# Binder design notes: a minibinder for an arginine-lined DUF3263 site

Arginine gives this site its character. Four arginines line one face of a single target helix, with a histidine, a tyrosine and a few small nonpolar residues close by. The target is a DUF3263 domain-containing protein from Microbacteriaceae, and the binder is a 90-residue, three-helix minibinder. All structures and binding outcomes below were computed, not measured.

Target sequence: MHVAQPSAKAAHDDLTELEAALLEFEELHPAHSLAKADALRDRFGMSPARYYQTLGILIESSAALRAHPLLVGRLRRTRDERRLRRRGDGSRATQ

Starting design: DEEEEERSIERIIEALEDIEEQANFIIKGNGRFLSPFLRAQIIEVILRAIRRLRRRNSGDDEDLVDLIEEFIDFLEEVAEEFRRRFRRRR

Predicted complex (target, then binder):
């Protein structure tokens, strides 16, 4: 099962043209806004829902981290903080 | 149970797209000017969608929950943009 291997191949996989463009777009437009949603539609034909789904998958990529280390690091940290809060709230709910 | 949650993510994405399209249709249909009534309608649609999303956001699928939370943040910012434009007209 080569797909499950955490190998140098995974570390060397390049971003597709779309993936690179989406990360560059997020670098330039980090804040949620109507203007961002309009730009996503105009430039990529993407809804915000599809964009955030795609971005969530993309930030797990080693290639994305190599190309945009500060951005991917921040996005992963935000996700990890949300997940920790969810698990903490669950523990308190049992009291 | 996991297969049902994954099918739910597809339906939730479609619902999110419907919400965004409804808001975009109202915005584009009125050009630069949105009456207070239309703005209130858009905000109400957004708030109802947020409440519905929060009720569903109790599953074990962390990726789905992450997506829903990110979209709720987007919707909250959109709603605040509509509120700010009214407060800033003075």
């Amino acid at each position: 099962m080569h797909v499950a291997q955490p190998s140098a191949k995974a570390a060397h996989d390049d971003l597709t043209e779309l993936e690179a463009a989406l990360l560059e777009f997020e670098e330039l437009h980090p804040a949620h806004s109507l203007a961002k949603a309009d730009a996503l539609r105009d430039r990529f034909g993407m809804s915000p829902a599809r964009y955030y789904q795609t971005l969530g998958i993309l930030i797990e990529s080693s290639a994305a981290l190599r190309a945009h280390p500060l951005l991917v690091g921040r996005l992963r940290r935000t996700r990890d903080e949300r997940r920790l809060r969810r698990r903490g709230d669950g523990s308190r709910a049992t009291q | 149970d996991e297969e049902e949650e994954e099918r739910s993510i597809e339906r939730i994405i479609e619902a999110l797209e419907d919400i965004e399209e409804q808001a975009n249709f109202i915005i584009k249909g009125n050009g630069r000017f949105l009456s207070p009534f239309l703005r209130a309608q858009i905000i109400e649609v957004i708030l109802r969608a947020i409440r519905r999303l929060r009720r569903r956001n109790s599953g074990d699928d962390e990726d789905l929950v992450d997506l829903i939370e990110e979209f709720i943040d987007f919707l909250e910012e959109v709603a605040e943009e509509f509120r700010r434009r009214f407060r800033r007209r003075r």

The arginines are the target's Arg79, Arg82, Arg83 and Arg86. The starting binder met them with acidic residues on its helix 3, mainly Glu62, Asp63, Asp66, Glu69, Glu70 and Asp73. Its helix 1 covered the target's Ser47, Ala49, Arg50 and Gln53, while its Phe74 sat among the target's His32, Ala37, Pro48 and Tyr52. Each trial below was compared with the current lead, the best design up to that point.

## Trial 1: E69L and D73Q

Carrying E69L and D73Q, the complex with the target was predicted to be much less stable than the current lead, which stayed in place. In the lead, the binder's Glu69 packed against the target's Arg82 and Arg86 and formed a salt bridge with Arg86, while Asp73 paired with Arg82. The variant had no reliable predicted placement. A likely reason is that both mutations removed a negative charge facing arginine.

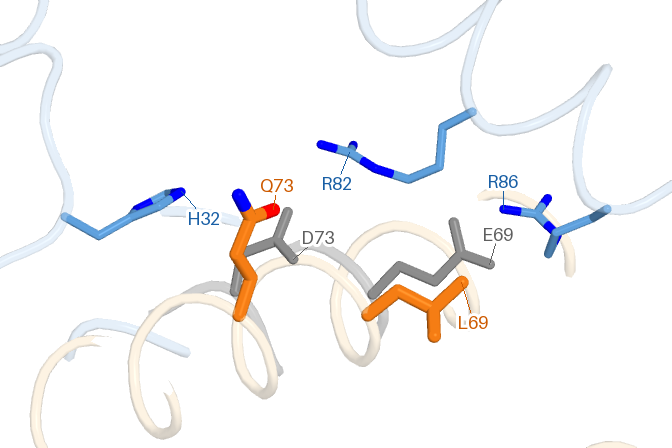
The E69L and D73Q mutations near target residues His32, Arg82 and Arg86, with old side chains in gray, new ones in orange and the target in blue. These views use one predicted model apiece and draw its polar contacts as dashes; the discussion ignores those that don't recur across predictions.

## Trial 2: L16R and E62R

Once L16R and E62R were made, the binder was predicted to grip the target far more loosely than the current lead did, so neither was kept. Leu16 had rested on the target's Ala49, and Glu62 had formed salt bridges with Arg83, Arg86 and Arg87. The new arrangement could not be modelled with confidence. The probable problem is repulsion, since E62R set a positive charge before three others.

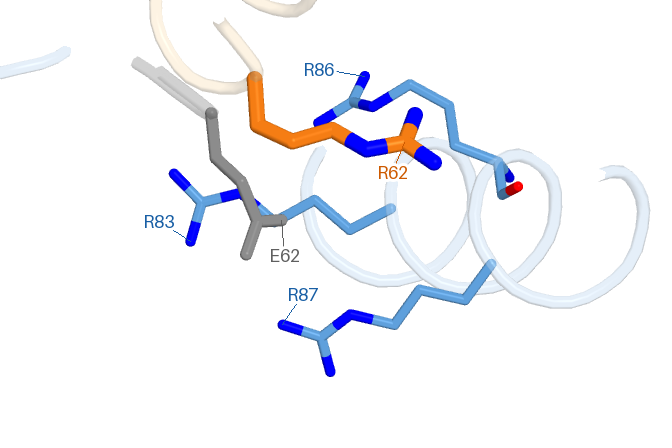
E62R laid onto the earlier design's pose, beside target residues Arg83, Arg86 and Arg87.

## Trial 3: E17Y and E62F

E17Y and E62F vs. the current lead (predicted binding): a large advantage to the lead, which was retained. On helix 1, Glu17 had hydrogen-bonded to the target's Ser47 and formed a salt bridge with Arg50; on helix 3, Glu62 had its arginine salt bridges. No dependable pose emerged for the variant. Neutral aromatic rings cannot replace those salt bridges, which may explain the drop.

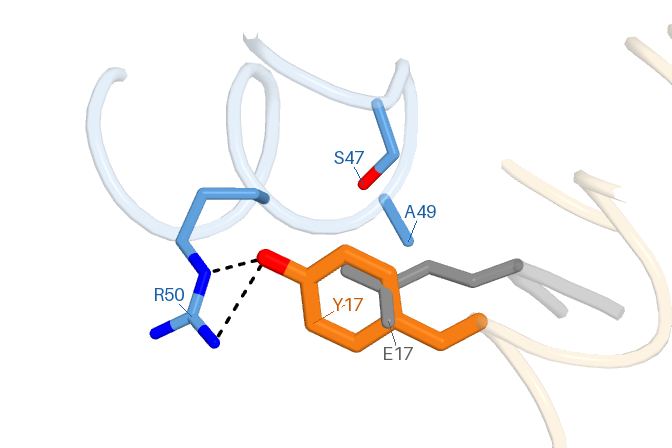
E17Y beside target residues Ser47, Ala49 and Arg50.

## Trial 4: E69W and F71Y

Carrying E69W and F71Y, the complex appeared much less stable than the current lead in the prediction, and the lead was unchanged. Phe71 had packed on the target's Pro48 and Ala49, next to Glu69's contacts with Arg82 and Arg86. The model gave no trustworthy position for either new side chain. Tryptophan is large enough to cover an arginine but has no charge to pair with it, a plausible cause.

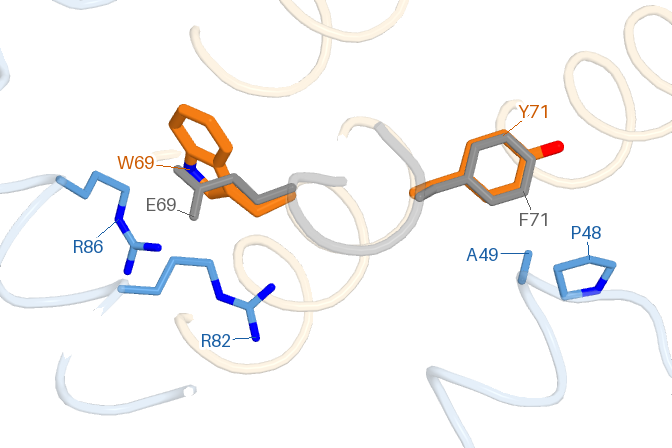
E69W and F71Y near target residues Pro48, Ala49, Arg82 and Arg86.

## Trial 5: E69Q and E81L

With E69Q and E81L in place, the binder was expected to hold the target far more loosely than the current lead, and both were dropped. Glu81, near the end of helix 3, had used its side chain to hydrogen-bond to the backbone of the target's Leu34. Again the variant could not be placed confidently. Glutamine is close to glutamate in size, so lost charge at position 69 is a likelier factor than lost bulk, though E81L may have contributed.

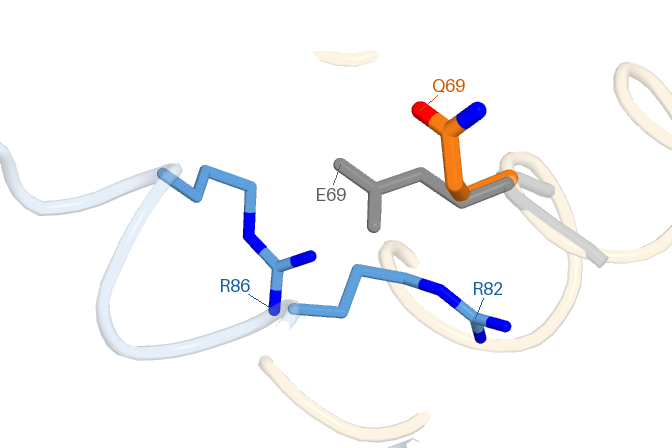
E69Q beside target residues Arg82 and Arg86.

## Trial 6: I13F and F71W

I13F and F71W vs. the current lead (predicted binding): a plain advantage to the lead, which carried on. This variant did have a usable pose. Ile13, on helix 1, had packed on the target's Arg50 and Gln53, but Phe13 kept only Gln53. Phe71 had touched Pro48 and Ala49, but Trp71 kept only Ala49. The larger rings may have fitted this surface less well.

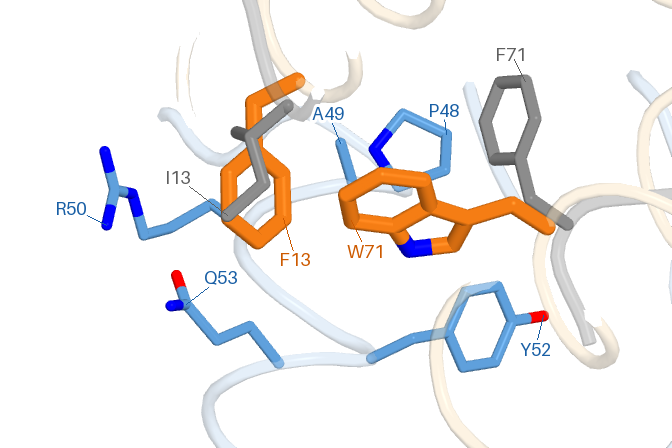
I13F and F71W among target residues Pro48, Ala49, Arg50, Tyr52 and Gln53.

## Trial 7: E69W and E70D

Carrying E69W and E70D, the complex was modelled as much less stable than the current lead, so the lead stood. Glu70 had hydrogen-bonded to the target's His32, packed on His32 and Tyr52, and formed a salt bridge with Arg82. The prediction settled on no clear pose. Asp70 keeps the charge on a shorter side chain, so the charge lost at position 69 is the simpler suspect, but the trial does not separate the two.

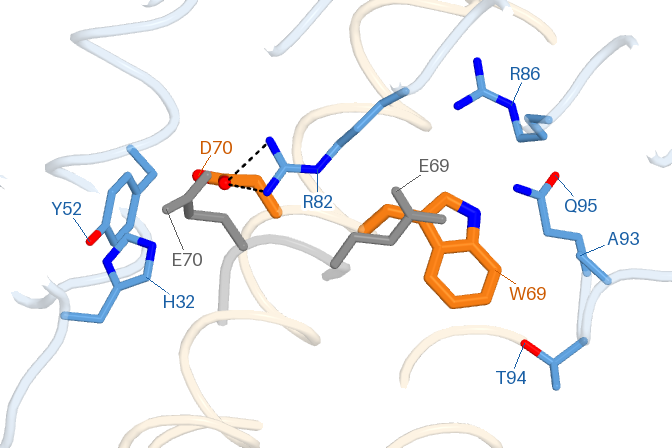
E69W and E70D near target residues His32, Tyr52, Arg82 and Arg86.

## Trial 8: E69I and V78P

Once E69I and V78P were made, the predicted grip on the target was far looser than the current lead's, and neither went forward. Val78 had packed on the target's Leu34 from helix 3. The variant's binding position was left unresolved. Proline tends to disrupt helices, which may have added to the loss of Glu69's charge.

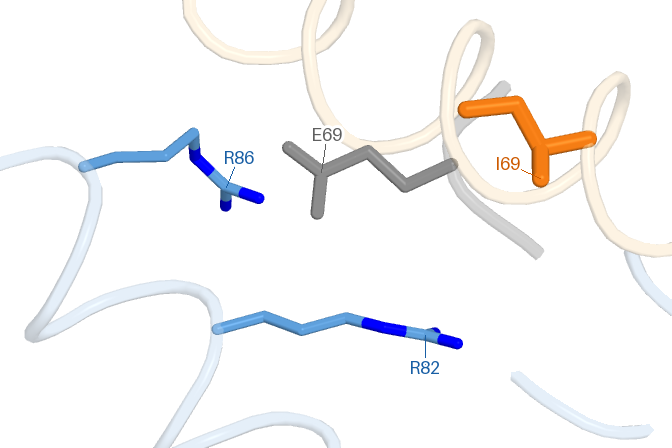
E69I laid onto the earlier design's pose, beside target residues Arg82 and Arg86.

## Trial 9: E2S and D63E

E2S and D63E vs. the current lead (predicted binding): advantage to the variant, which became the new lead. Residue 2 had no lasting contact with the target before or after. Asp63 had formed a salt bridge with the target's Arg83, whereas Glu63 made only marginal contact with it. The gains lay elsewhere: the binder's Lys28 formed a salt bridge with the target's Asp38, and Leu67 packed on Ala49. Those contacts may account for the improvement, but how the mutations produced them is unclear.

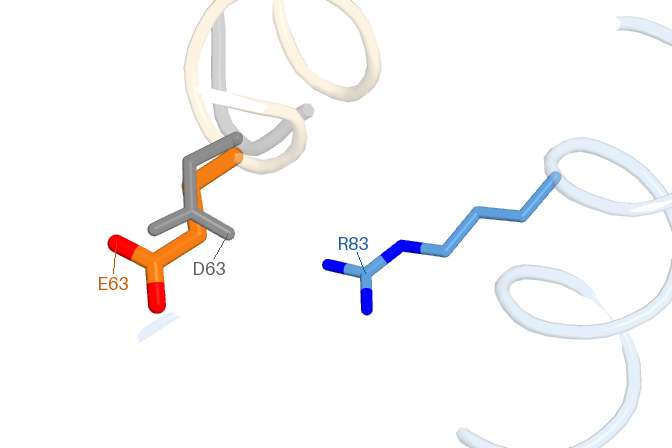
D63E beside target residue Arg83.

## Trial 10: E6R and E62D

Carrying E6R and E62D, the complex was predicted to be more stable than the current lead, and both mutations were carried forward. Residue 6 did not steadily touch the target in either version. Glu62 had formed salt bridges with the target's Arg83 and Arg86; Asp62 kept the one with Arg86, the packing on Arg83 and the hydrogen bond from its backbone to Arg86. With one salt bridge fewer, these contacts do not explain the gain.

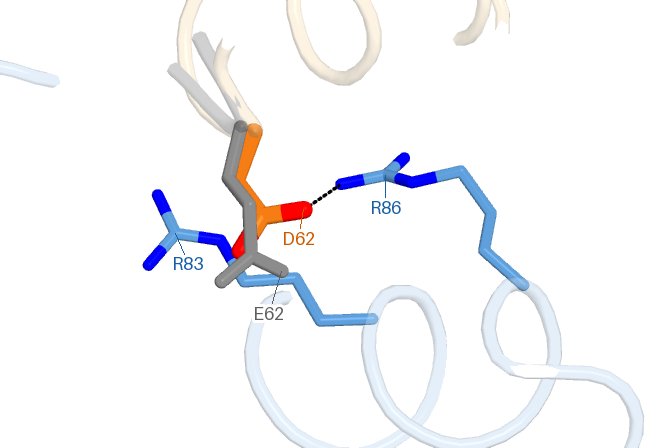
E62D beside target residues Arg83 and Arg86.

## Trial 11: E10N and E69R

Once E10N and E69R were made, the binder was expected to grip the target far more loosely than the current lead, which remained. Glu10's salt bridge with the target's Arg50 shrank to a marginal contact at Asn10. Glu69 had formed salt bridges with Arg82 and Arg86; Arg69 still packed on both, but its positive charge now lay close to Arg86. Asp62 also lost its backbone hydrogen bond to Arg86. Like-charge repulsion is a reasonable explanation.

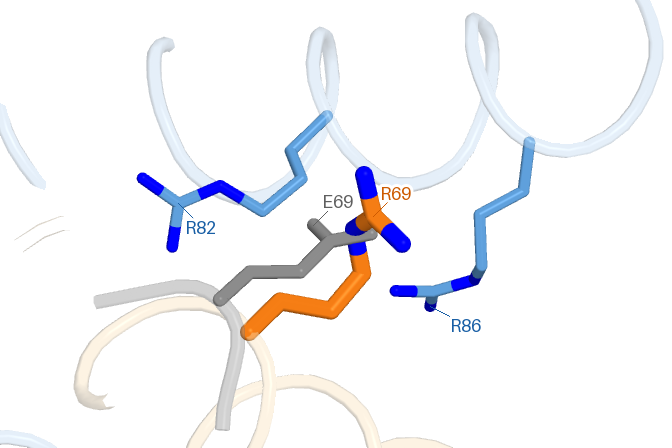
E69R beside target residues Arg82 and Arg86.

## Trial 12: E63P and E69Q

E63P and E69Q vs. the current lead (predicted binding): a large advantage to the lead, so both were discarded. Gln69 made only slight contact with the target's Arg82 and Arg86, and Pro63 lost the weak contact Glu63 had with Arg83. The whole pose shifted. Phe74 gained packing on Ser33, while Asp62 lost its packing on Arg83 and its backbone hydrogen bond to Arg86. Neutral glutamine's inability to form salt bridges probably mattered, though E63P may share the blame.

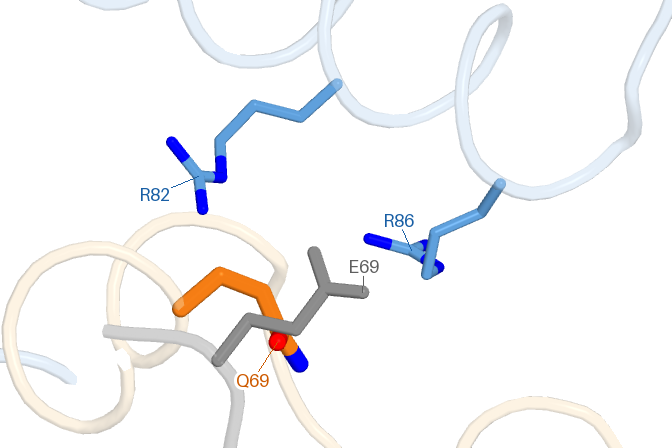
E69Q beside target residues Arg82 and Arg86.

## Trial 13: I13T and R54K

Carrying I13T and R54K, the complex appeared more stable than the current lead by prediction, and the pair was adopted. Residue 54, on helix 2, had no steady target contact in either form. Thr13 kept Ile13's packing on the target's Arg50 and Gln53 and added Ala49, while the binder's Glu17 gained packing on Arg50. A small, partly polar side chain may suit this mixed patch.

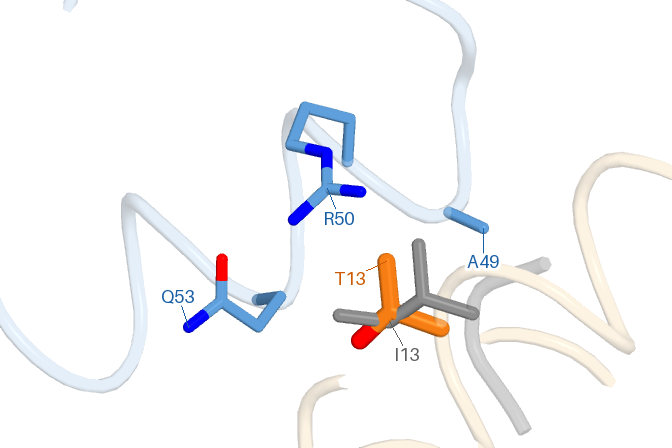
I13T beside target residues Ala49, Arg50 and Gln53.

## Trial 14: D62K and E77I

With D62K and E77I made, the predicted hold on the target was looser than the current lead's, and the lead was kept. Asp62 had formed salt bridges with the target's Arg86 and Arg87. Lys62 still packed on Arg83, but as one positive charge near another. Glu69 also lost its salt bridge with Arg82. Residue 77 packed on His32 either way, so the reversed charge at position 62 is the likelier cause.

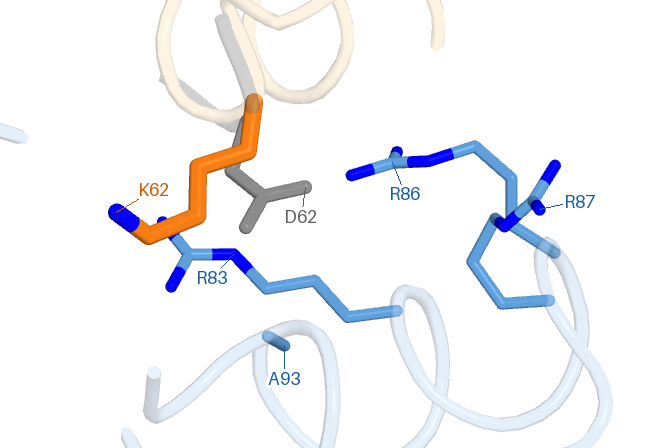
D62K near target residues Arg83, Arg86 and Arg87.

## Trial 15: K28R and F71A

K28R and F71A vs. the current lead (predicted binding): advantage to the variant, which took over as lead. On paper, much was lost. Lys28's salt bridge with the target's Asp38 became a faint contact at Arg28, Ala71 no longer reached Ala49, and Glu20 gave up its salt bridge with Arg41. In return, Glu20 packed on Ala49 and hydrogen-bonded to Ser47 and to the backbone of Ala49. The smaller Ala71 may have left room for this rearrangement.

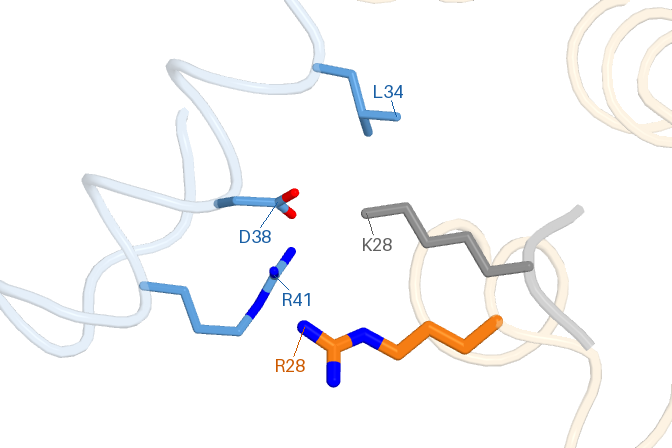
K28R beside target residues Leu34, Asp38 and Arg41.

## Trial 16: G59H and E70L

Carrying G59H and E70L, the complex was predicted to be about as stable as the current lead, which was left as it was. Residue 59, in a loop, had no steady contact before or after. Leu70 lost Glu70's hydrogen bond to the target's His32 and salt bridge with Arg82, but packed on Tyr52 and Arg82. Phe74's backbone hydrogen bond to His32 also disappeared. Nonpolar packing may have offset the polar losses.

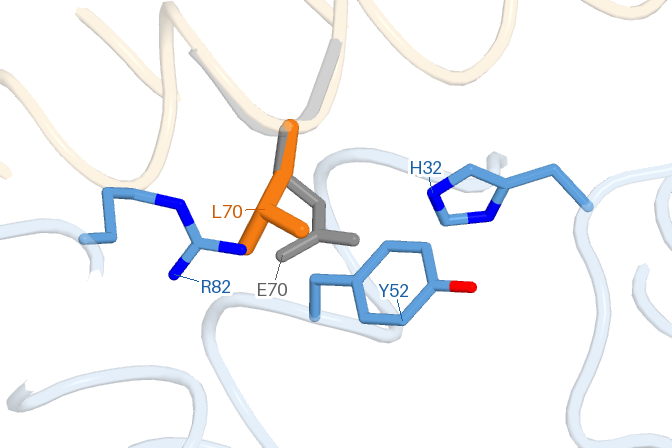
E70L beside target residues His32, Tyr52 and Arg82.

## Trial 17: S58E and V78I

Once S58E and V78I were made, the binder was expected to grip the target about as tightly as the current lead did, so neither was adopted. Residue 58 never settled against the target. Ile78 kept Val78's packing on the target's Leu34 and added Ser33. One more nonpolar contact at the edge apparently changed little.

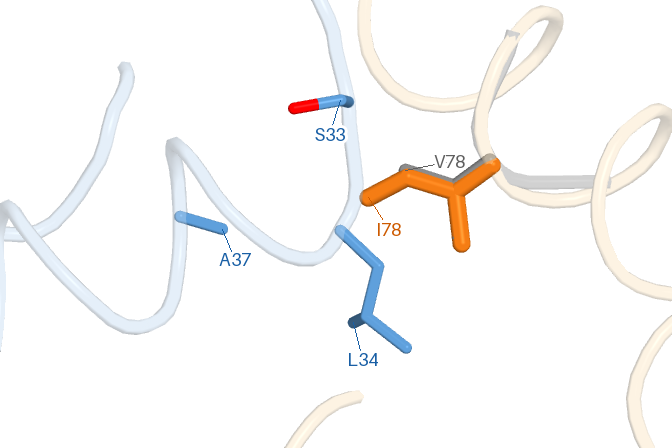
V78I beside target residues Ser33, Leu34 and Ala37.

## The final design

The best design overall was the lead from trial 15, predicted to bind far better than the start. It carries E2S, E6R, I13T, K28R, R54K, E62D, D63E and F71A.

Final design: DSEEERRSIERITEALEDIEEQANFIIRGNGRFLSPFLRAQIIEVILRAIRRLKRRNSGDDDELVDLIEEAIDFLEEVAEEFRRRFRRRR

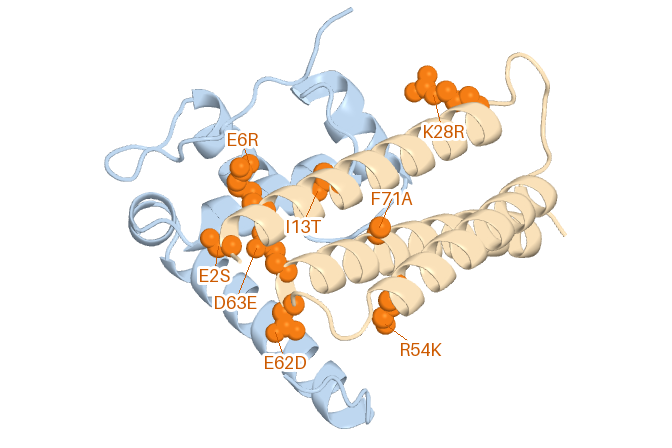
The whole final complex, with the target in pale blue, the binder in pale orange and the side chains that differ from the start as orange spheres.

## What this target wants from a binder

The predictions favor a negatively charged helix against the target's arginines. Glu69 is the clearest case: leucine, isoleucine, tryptophan, glutamine and arginine all came with large predicted losses. Each had a partner mutation, so none is proven alone, but the pattern held across many partners. Position 62 also favors an acid. Aspartate was accepted, while arginine, lysine and phenylalanine appeared only in losing pairs. Asp66, which was never varied, forms salt bridges with Arg83 and Arg86 in the final model.

Not every acid seems equally necessary. Leucine at position 70 came out level, and glutamate replaced aspartate at position 63 in a winning pair despite weaker contact.

On helix 1, Glu10 and Glu17 pair with Arg50, and Glu20 hydrogen-bonds around Ser47 and Ala49. The predictions favor keeping these acids, though the mutations at 10 and 17 were tested only alongside losses at 69 or 62. Position 13 appears to prefer small threonine to phenylalanine, and position 71 alanine to tyrosine or tryptophan, again with partners involved.

Nonpolar side chains belong at the edges of the charged patch: Leu67 on Gln53, Phe74 among His32, Ala37, Pro48 and Tyr52, and valine or isoleucine at 78 against Leu34. What to avoid, on these predictions, is positive charge facing the arginines, neutral replacements for Glu69, and bulky rings at 13 or 71. Proline within helix 3 is also a poor bet, though it was tried only beside mutations of Glu69.